Biochemist: The target is UPF0102 protein COT97_00135 from Candidatus Falkowbacteria: MSNIKKKIGNWGEENAARFLINRGYAIVQKNYHSRYGEIDIICTKDDELIFVEVKTRRQGGLGSGEESVDYKKRQKIRLTIEDYLQKHETKGFPQFDVIVIELNGVKQKINHYRSVEI

The binder is a nanobody, starting as: QVQLQESGGGLVQAGGSLRLSCAVSGSSFRFEFMDWYRQAPGKQRELVASLFTAGRTLYADSVKGRFTITRDNAKNTVYLQMNSLKPEDTAVYYCHALVDEDGSGEEFYFYWGQGTQVTVSS

Co-folded model of the target and the binder:
Amino acid sequence: MSNIKKKIGNWGEENAARFLINRGYAIVQKNYHSRYGEIDIICTKDDELIFVEVKTRRQGGLGSGEESVDYKKRQKIRLTIEDYLQKHETKGFPQFDVIVIELNGVKQKINHYRSVEI
Amino acid sequence: QVQLQESGGGLVQAGGSLRLSCAVSGSSFRFEFMDWYRQAPGKQRELVASLFTAGRTLYADSVKGRFTITRDNAKNTVYLQMNSLKPEDTAVYYCHALVDEDGSGEEFYFYWGQGTQVTVSS
Repeated sequence: MSNIKKKIGNWGEENAARFLINRGYAIVQKNYHSRYGEIDIICTKDDELIFVEVKTRRQGGLGSGEESVDYKKRQKIRLTIEDYLQKHETKGFPQFDVIVIELNGVKQKINHYRSVEI
Repeated sequence: QVQLQESGGGLVQAGGSLRLSCAVSGSSFRFEFMDWYRQAPGKQRELVASLFTAGRTLYADSVKGRFTITRDNAKNTVYLQMNSLKPEDTAVYYCHALVDEDGSGEEFYFYWGQGTQVTVSS
């Protein structure tokens, strides 16, 4: 991947990566792009190859409409993971995780959900 | 509740040095990591340096070899030593942290300091 100067305004993704590093994950790549979609973070720990989606949520909730398109988003993620695996010699078993960062008005918190089905 | 307070900013000539401090206060406190960010006028806030629990560090490419992040546990203080300063380093510098407030390992919260101005003159 070209190391073109990335926009370092993506606080959520930066913090998710550091959260993972502090917990013993090794970052393989950030912002992997395929013709189908993107993977925010690819990392490893033990025998696992982990693909991570970072979500940022804001107080002031969205309607149920975004829930109805989750299937299409999951399919794009699956295809992008398959694209990565086809193009790279990998060690370990693929796993999909989600990190959610909540941006409420008083505190901002982070949660890591492991082995999310897609 | 954790509070972060920066100090040590100021005006310095290009080629000079400054040391920023981030004093940490709170009743119960475990860092996952501590960071310095900076924001120049009209720019987005950017990560400058990170210090992890076990002492590992990360630096932005623009500051590698010139800046050093360290911690003094006895004083609950994190420092940013800035050497060979350039006019491009002019910014408000912010302390930032991810904290496991109750030690449970289950919920982690982000905190920001108020910022300290660094101005590097040519």

How does it sit?

Structural biologist: Both the complexes and the binding outcomes are computed, not measured. Numbering runs sequentially along each chain, without an antibody scheme. CDR1, CDR2 and some framework residues cover a helical face of the target, from W11 to R23. CDR3 pairs with the target strand carrying Q108, K109 and I110.

Biochemist: What's the verdict on L to F at position 58, where the CDR2 leucine grazes target I21?

Structural biologist: Unfavorable: predicted binding is weaker. The ring finds no lasting contact, though so small a difference hardly explains the loss.

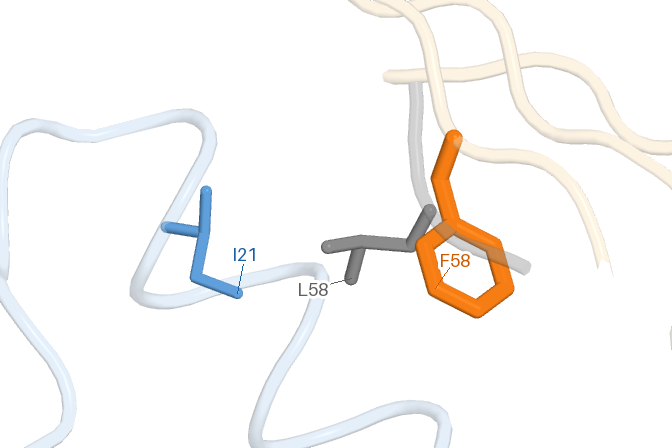
L to F at position 58 near target I21, with the old side chain gray, the new one orange and target residues blue. Throughout, dashed lines are the polar contacts of just the one model drawn; a bond that most other predictions lack is treated as absent in the text.

Biochemist: Consider F to I at position 52, which rests against target R18, I21 and N22. Does it raise, lower or preserve binding?

Structural biologist: It lowers predicted binding. Isoleucine reaches the same residues, but the pose shifts, and binder E32 and T53 lose backbone hydrogen bonds to target N22. The flat ring probably seats the helix better.

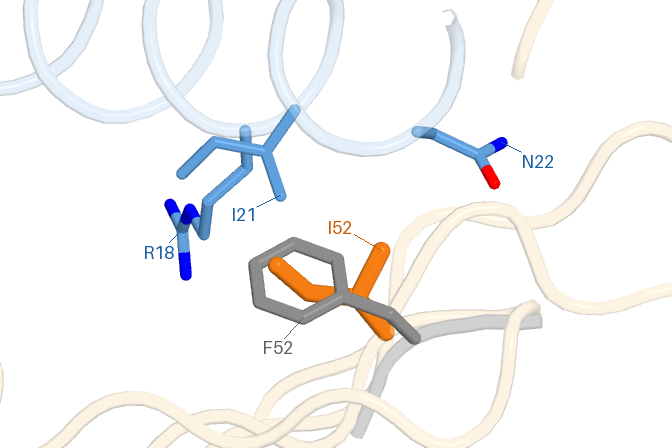
F to I at position 52, with target R18, I21 and N22.

Biochemist: E to N at position 107 replaces a CDR3 salt bridge partner of target K109. Is this variant a poorer binder than the parent?

Structural biologist: No, it is predicted to bind better, and becomes the parent. Asparagine hydrogen bonds to the same lysine. A neutral amide may keep the contact while costing less to strip of water.

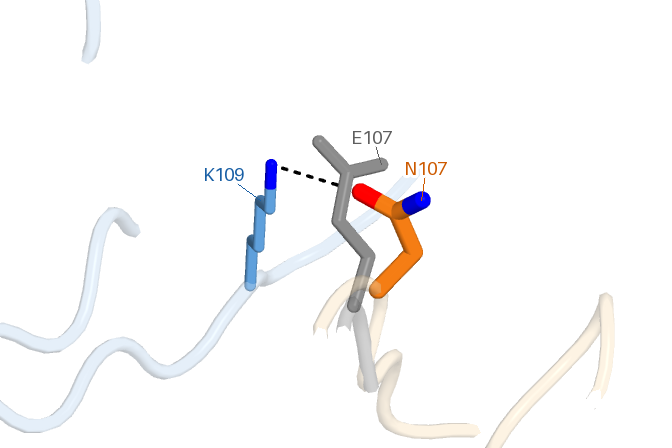
E to N at position 107, with target K109.

Biochemist: What is the net effect of F to Y at position 108? The ring touches target F19, R23 and I110, and the backbone pairs with I110.

Structural biologist: No net effect is predicted, so the parent stays. Tyrosine keeps those contacts and adds a hydrogen bond to target R23, apparently worth little.

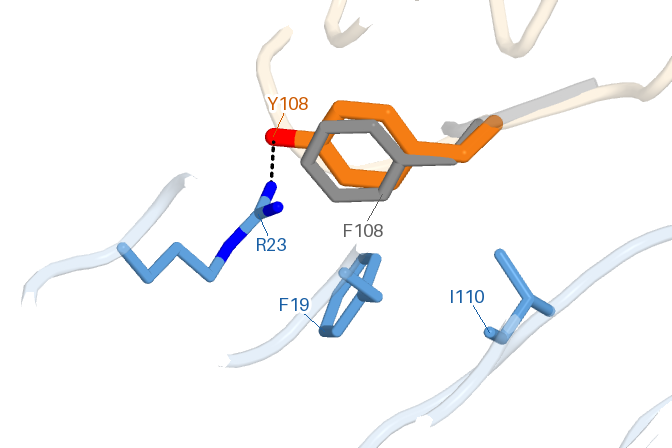
F to Y at position 108, with target F19, R23 and I110.

Biochemist: And the verdict on D to A at position 35, which forms a salt bridge from CDR1 to target R18?

Structural biologist: Unfavorable, with weaker modelled binding. Alanine hardly reaches the arginine, which likely misses its countercharge.

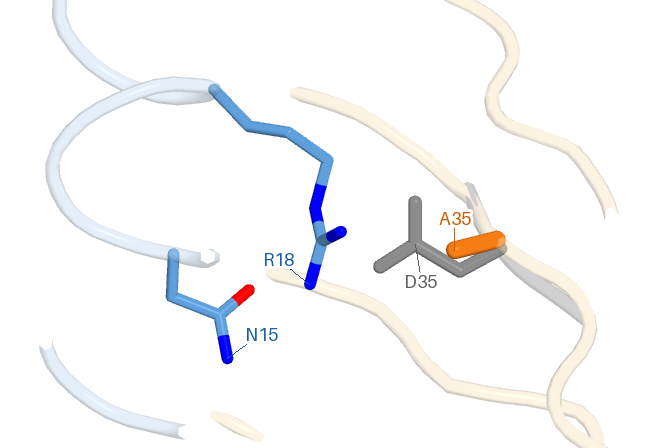
D to A at position 35, with target N15 and R18.

Biochemist: Take G to K at position 105, where the glycine brushes target R23. Does binding rise, fall or hold?

Structural biologist: It holds, by prediction, and the change is not kept. The lysine has no consistent partner and presumably faces solvent.

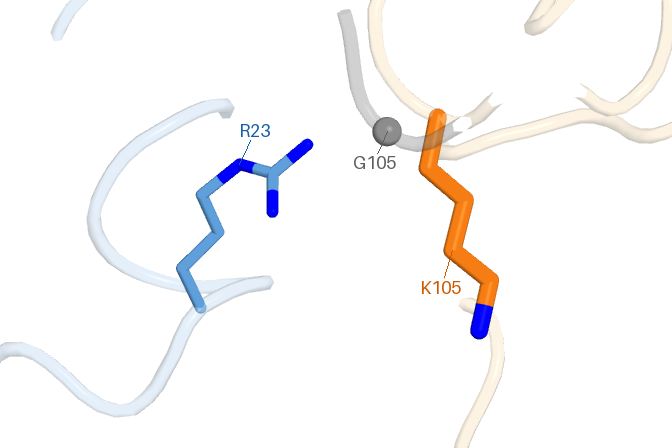
G to K at position 105, with target R23.

Biochemist: Y111 in CDR3 only skims target K107. Does Y to L at position 111 make a poorer binder?

Structural biologist: Yes, a poorer one in the model. Leucine makes no dependable contact, and binder N107 loses its hydrogen bond to target K109. The tyrosine may help shape the loop.

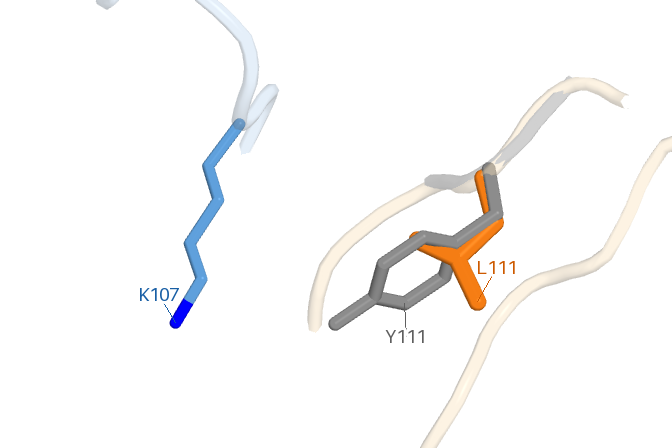
Y to L at position 111, with target K107.

Biochemist: What comes of F to Y at position 33, where the CDR1 ring lies against target R18 and F19?

Structural biologist: A predicted net gain, making this the new parent. Tyrosine keeps that packing and hydrogen bonds to both the side chain and backbone of target N15. Its hydroxyl seems to find partners just where the ring already sits.

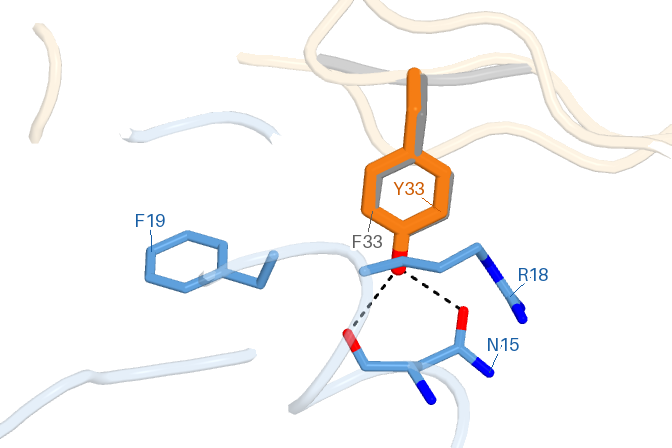
F to Y at position 33, with target N15, R18 and F19.

Biochemist: What's the verdict on D to Y at position 35, again replacing the partner of target R18?

Structural biologist: Strongly unfavorable: expected binding is far weaker, and the variant cannot be placed reliably. As with alanine the charge is gone, and the ring probably adds crowding.

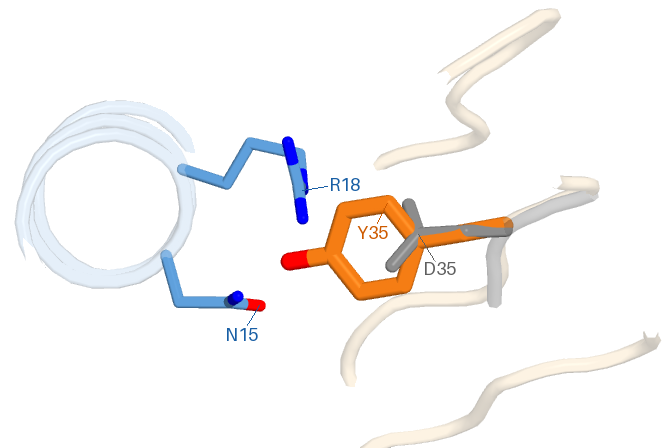
D to Y at position 35, laid onto the earlier design's pose, with target N15 and R18.

Biochemist: Consider F to Y at position 108 in this parent, where phenylalanine contacts target F19 and I110. Is binding raised, lowered or preserved?

Structural biologist: Preserved, the prediction says, so phenylalanine stays. Tyrosine hydrogen bonds to target R23 and keeps the backbone pairing, but no longer packs against I110. Again the hydroxyl seems to buy little.

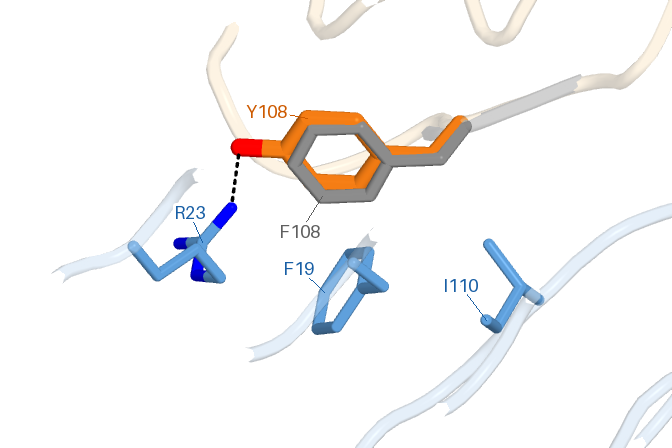
F to Y at position 108, with target F19, R23 and I110.

Biochemist: Is the variant with L to Y at position 58, that light contact with target I21, a poorer binder?

Structural biologist: No, it is modelled as equivalent, and the parent stands. Tyrosine has no regular partner, while nearby contacts are both gained and lost. Why it fares better than phenylalanine did is unclear.

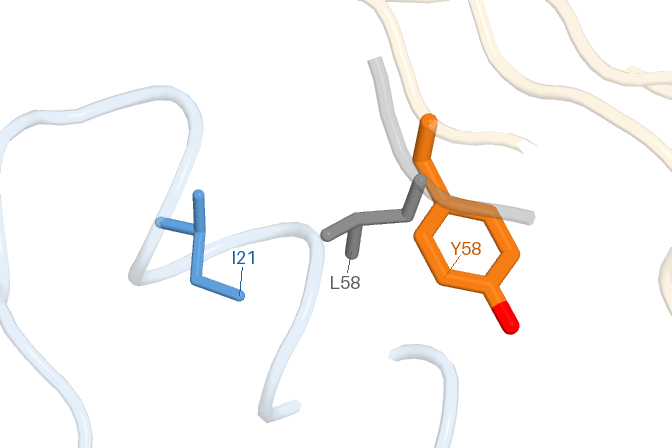
L to Y at position 58, with target I21.

Biochemist: What is the net effect of Y to D at position 33, whose tyrosine engages target N15, R18 and F19?

Structural biologist: A large predicted loss, with no trustworthy pose. Aspartate can accept hydrogen bonds, but presumably cannot replace the ring that both phenylalanine and tyrosine supply.

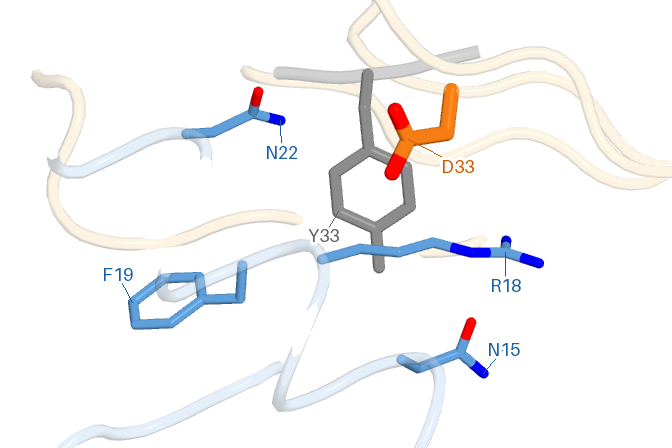
Y to D at position 33, with target N15, R18, F19 and N22.

Biochemist: And F to K at position 110? This CDR3 ring contacts target W11, N15, I101, Q108 and I110, with a backbone bond to Q108.

Structural biologist: Unfavorable: computed binding is weaker. The pose shifts and the strand pairing slips, with the new lysine's backbone bonding to target V106. A charged chain likely suits this largely hydrophobic pocket poorly.

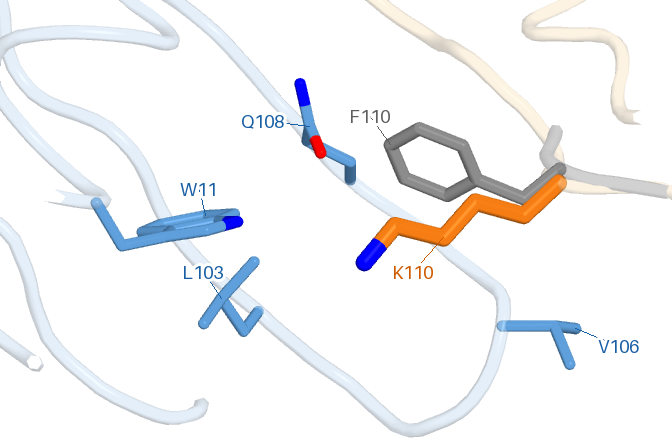
F to K at position 110, the old binder laid onto the new pose, with target W11, L103, V106 and Q108.

Biochemist: Consider L to V at position 98, where the CDR3 leucine nestles against target F19 and I110. Which way does binding go?

Structural biologist: Sharply down, by prediction. Valine only grazes target N15 and Q108, and CDR3 pairs with the strand in a different register. It is probably too short to fill the space between helix and strand.

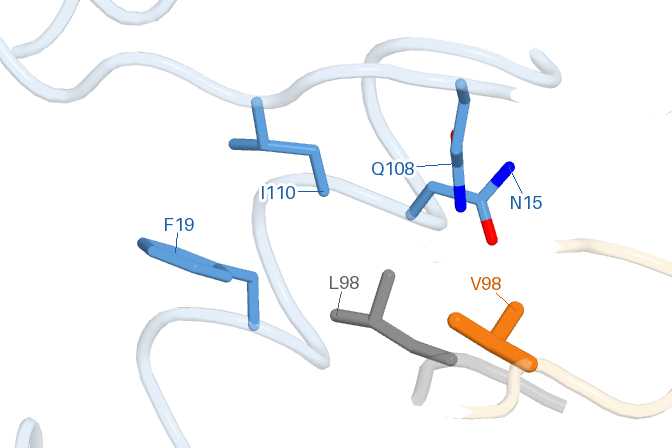
L to V at position 98, with target N15, F19, Q108 and I110.

Biochemist: Does S to Y at position 50, a CDR2 serine just within reach of target R18, give a poorer binder?

Structural biologist: Yes, it is predicted to be far poorer, and no convincing pose emerges. There is probably no room for a ring beside that arginine.

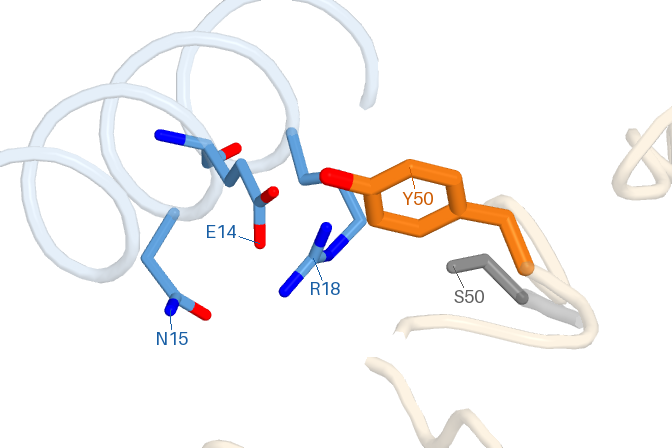
S to Y at position 50, laid onto the earlier design's pose, with target E14, N15 and R18.

Biochemist: What is the net effect of Y to R at position 109, which lies against target K107 and K109?

Structural biologist: A large loss in modelled binding. Arginine touches target V106 and puts its positive charge near K107. The pose shifts, and binder Y33 loses contacts with the helix. Repulsion is a likely cause, along with losing the ring.

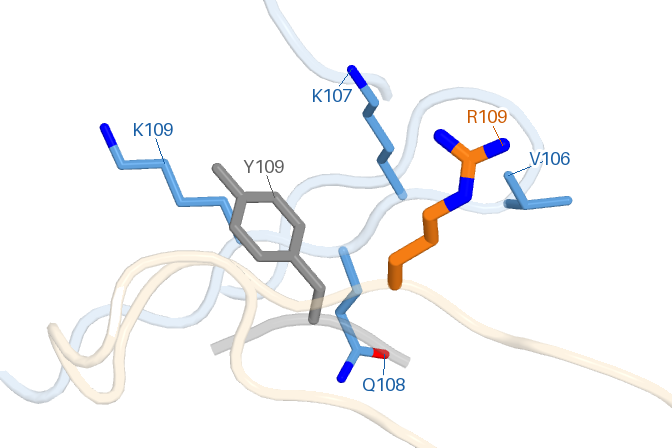
Y to R at position 109, with target V106, K107, Q108 and K109.

Biochemist: What's the verdict on F to A at position 108, with its ring against target F19 and I110 and its backbone bonded to I110?

Structural biologist: Favorable: predicted binding is stronger, and the change is kept. The backbone bond survives, and binder G105 gains a backbone hydrogen bond to target R23. With tyrosine no better than phenylalanine, the ring looks dispensable, and removing it may let the loop settle closer.

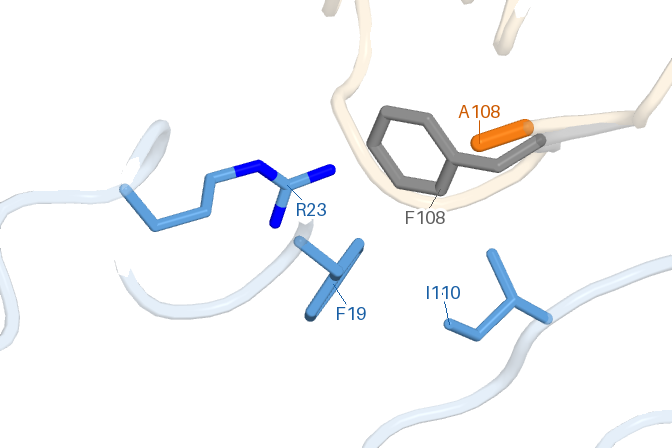
F to A at position 108, with target F19, R23 and I110.

Biochemist: Which design is best overall?

Structural biologist: That variant, which combines F to Y at position 33, E to N at 107 and F to A at 108. It is predicted to bind far better than the start, though its modelled interface is only moderately confident. Its sequence is: QVQLQESGGGLVQAGGSLRLSCAVSGSSFRFEYMDWYRQAPGKQRELVASLFTAGRTLYADSVKGRFTITRDNAKNTVYLQMNSLKPEDTAVYYCHALVDEDGSGENAYFYWGQGTQVTVSS

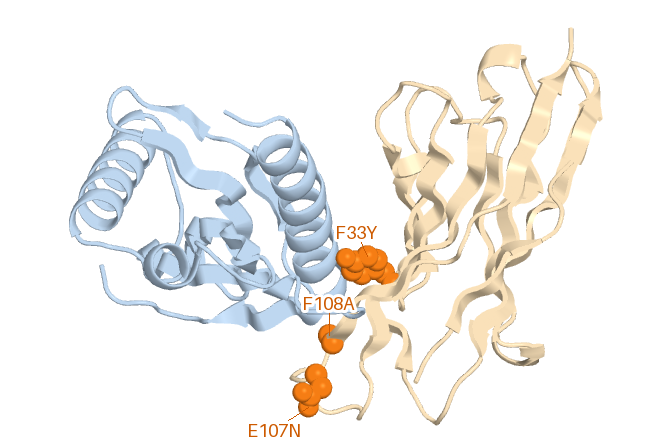
The whole final complex, target pale blue and binder pale orange, with side chains that differ from the start as orange spheres.

Biochemist: So what does this target want from a binder?

Structural biologist: Along the helix, the predictions favor tyrosine at binder position 33 to reach target N15, aspartate at 35 to pair with target R18, and phenylalanine at 52 over target I21 and N22. In CDR3, they favor leucine at 98 and phenylalanine at 110 for hydrophobic packing, asparagine at 107 and tyrosines at 109 and 111 beside the target's lysines, and a small residue at 108 that keeps the backbone pairing. They argue against bulk at 35 or 50, shorter side chains at 33, 52 or 98, and positive charge at 109 or 110, while the changes tried at 58 and 105 offer no gain.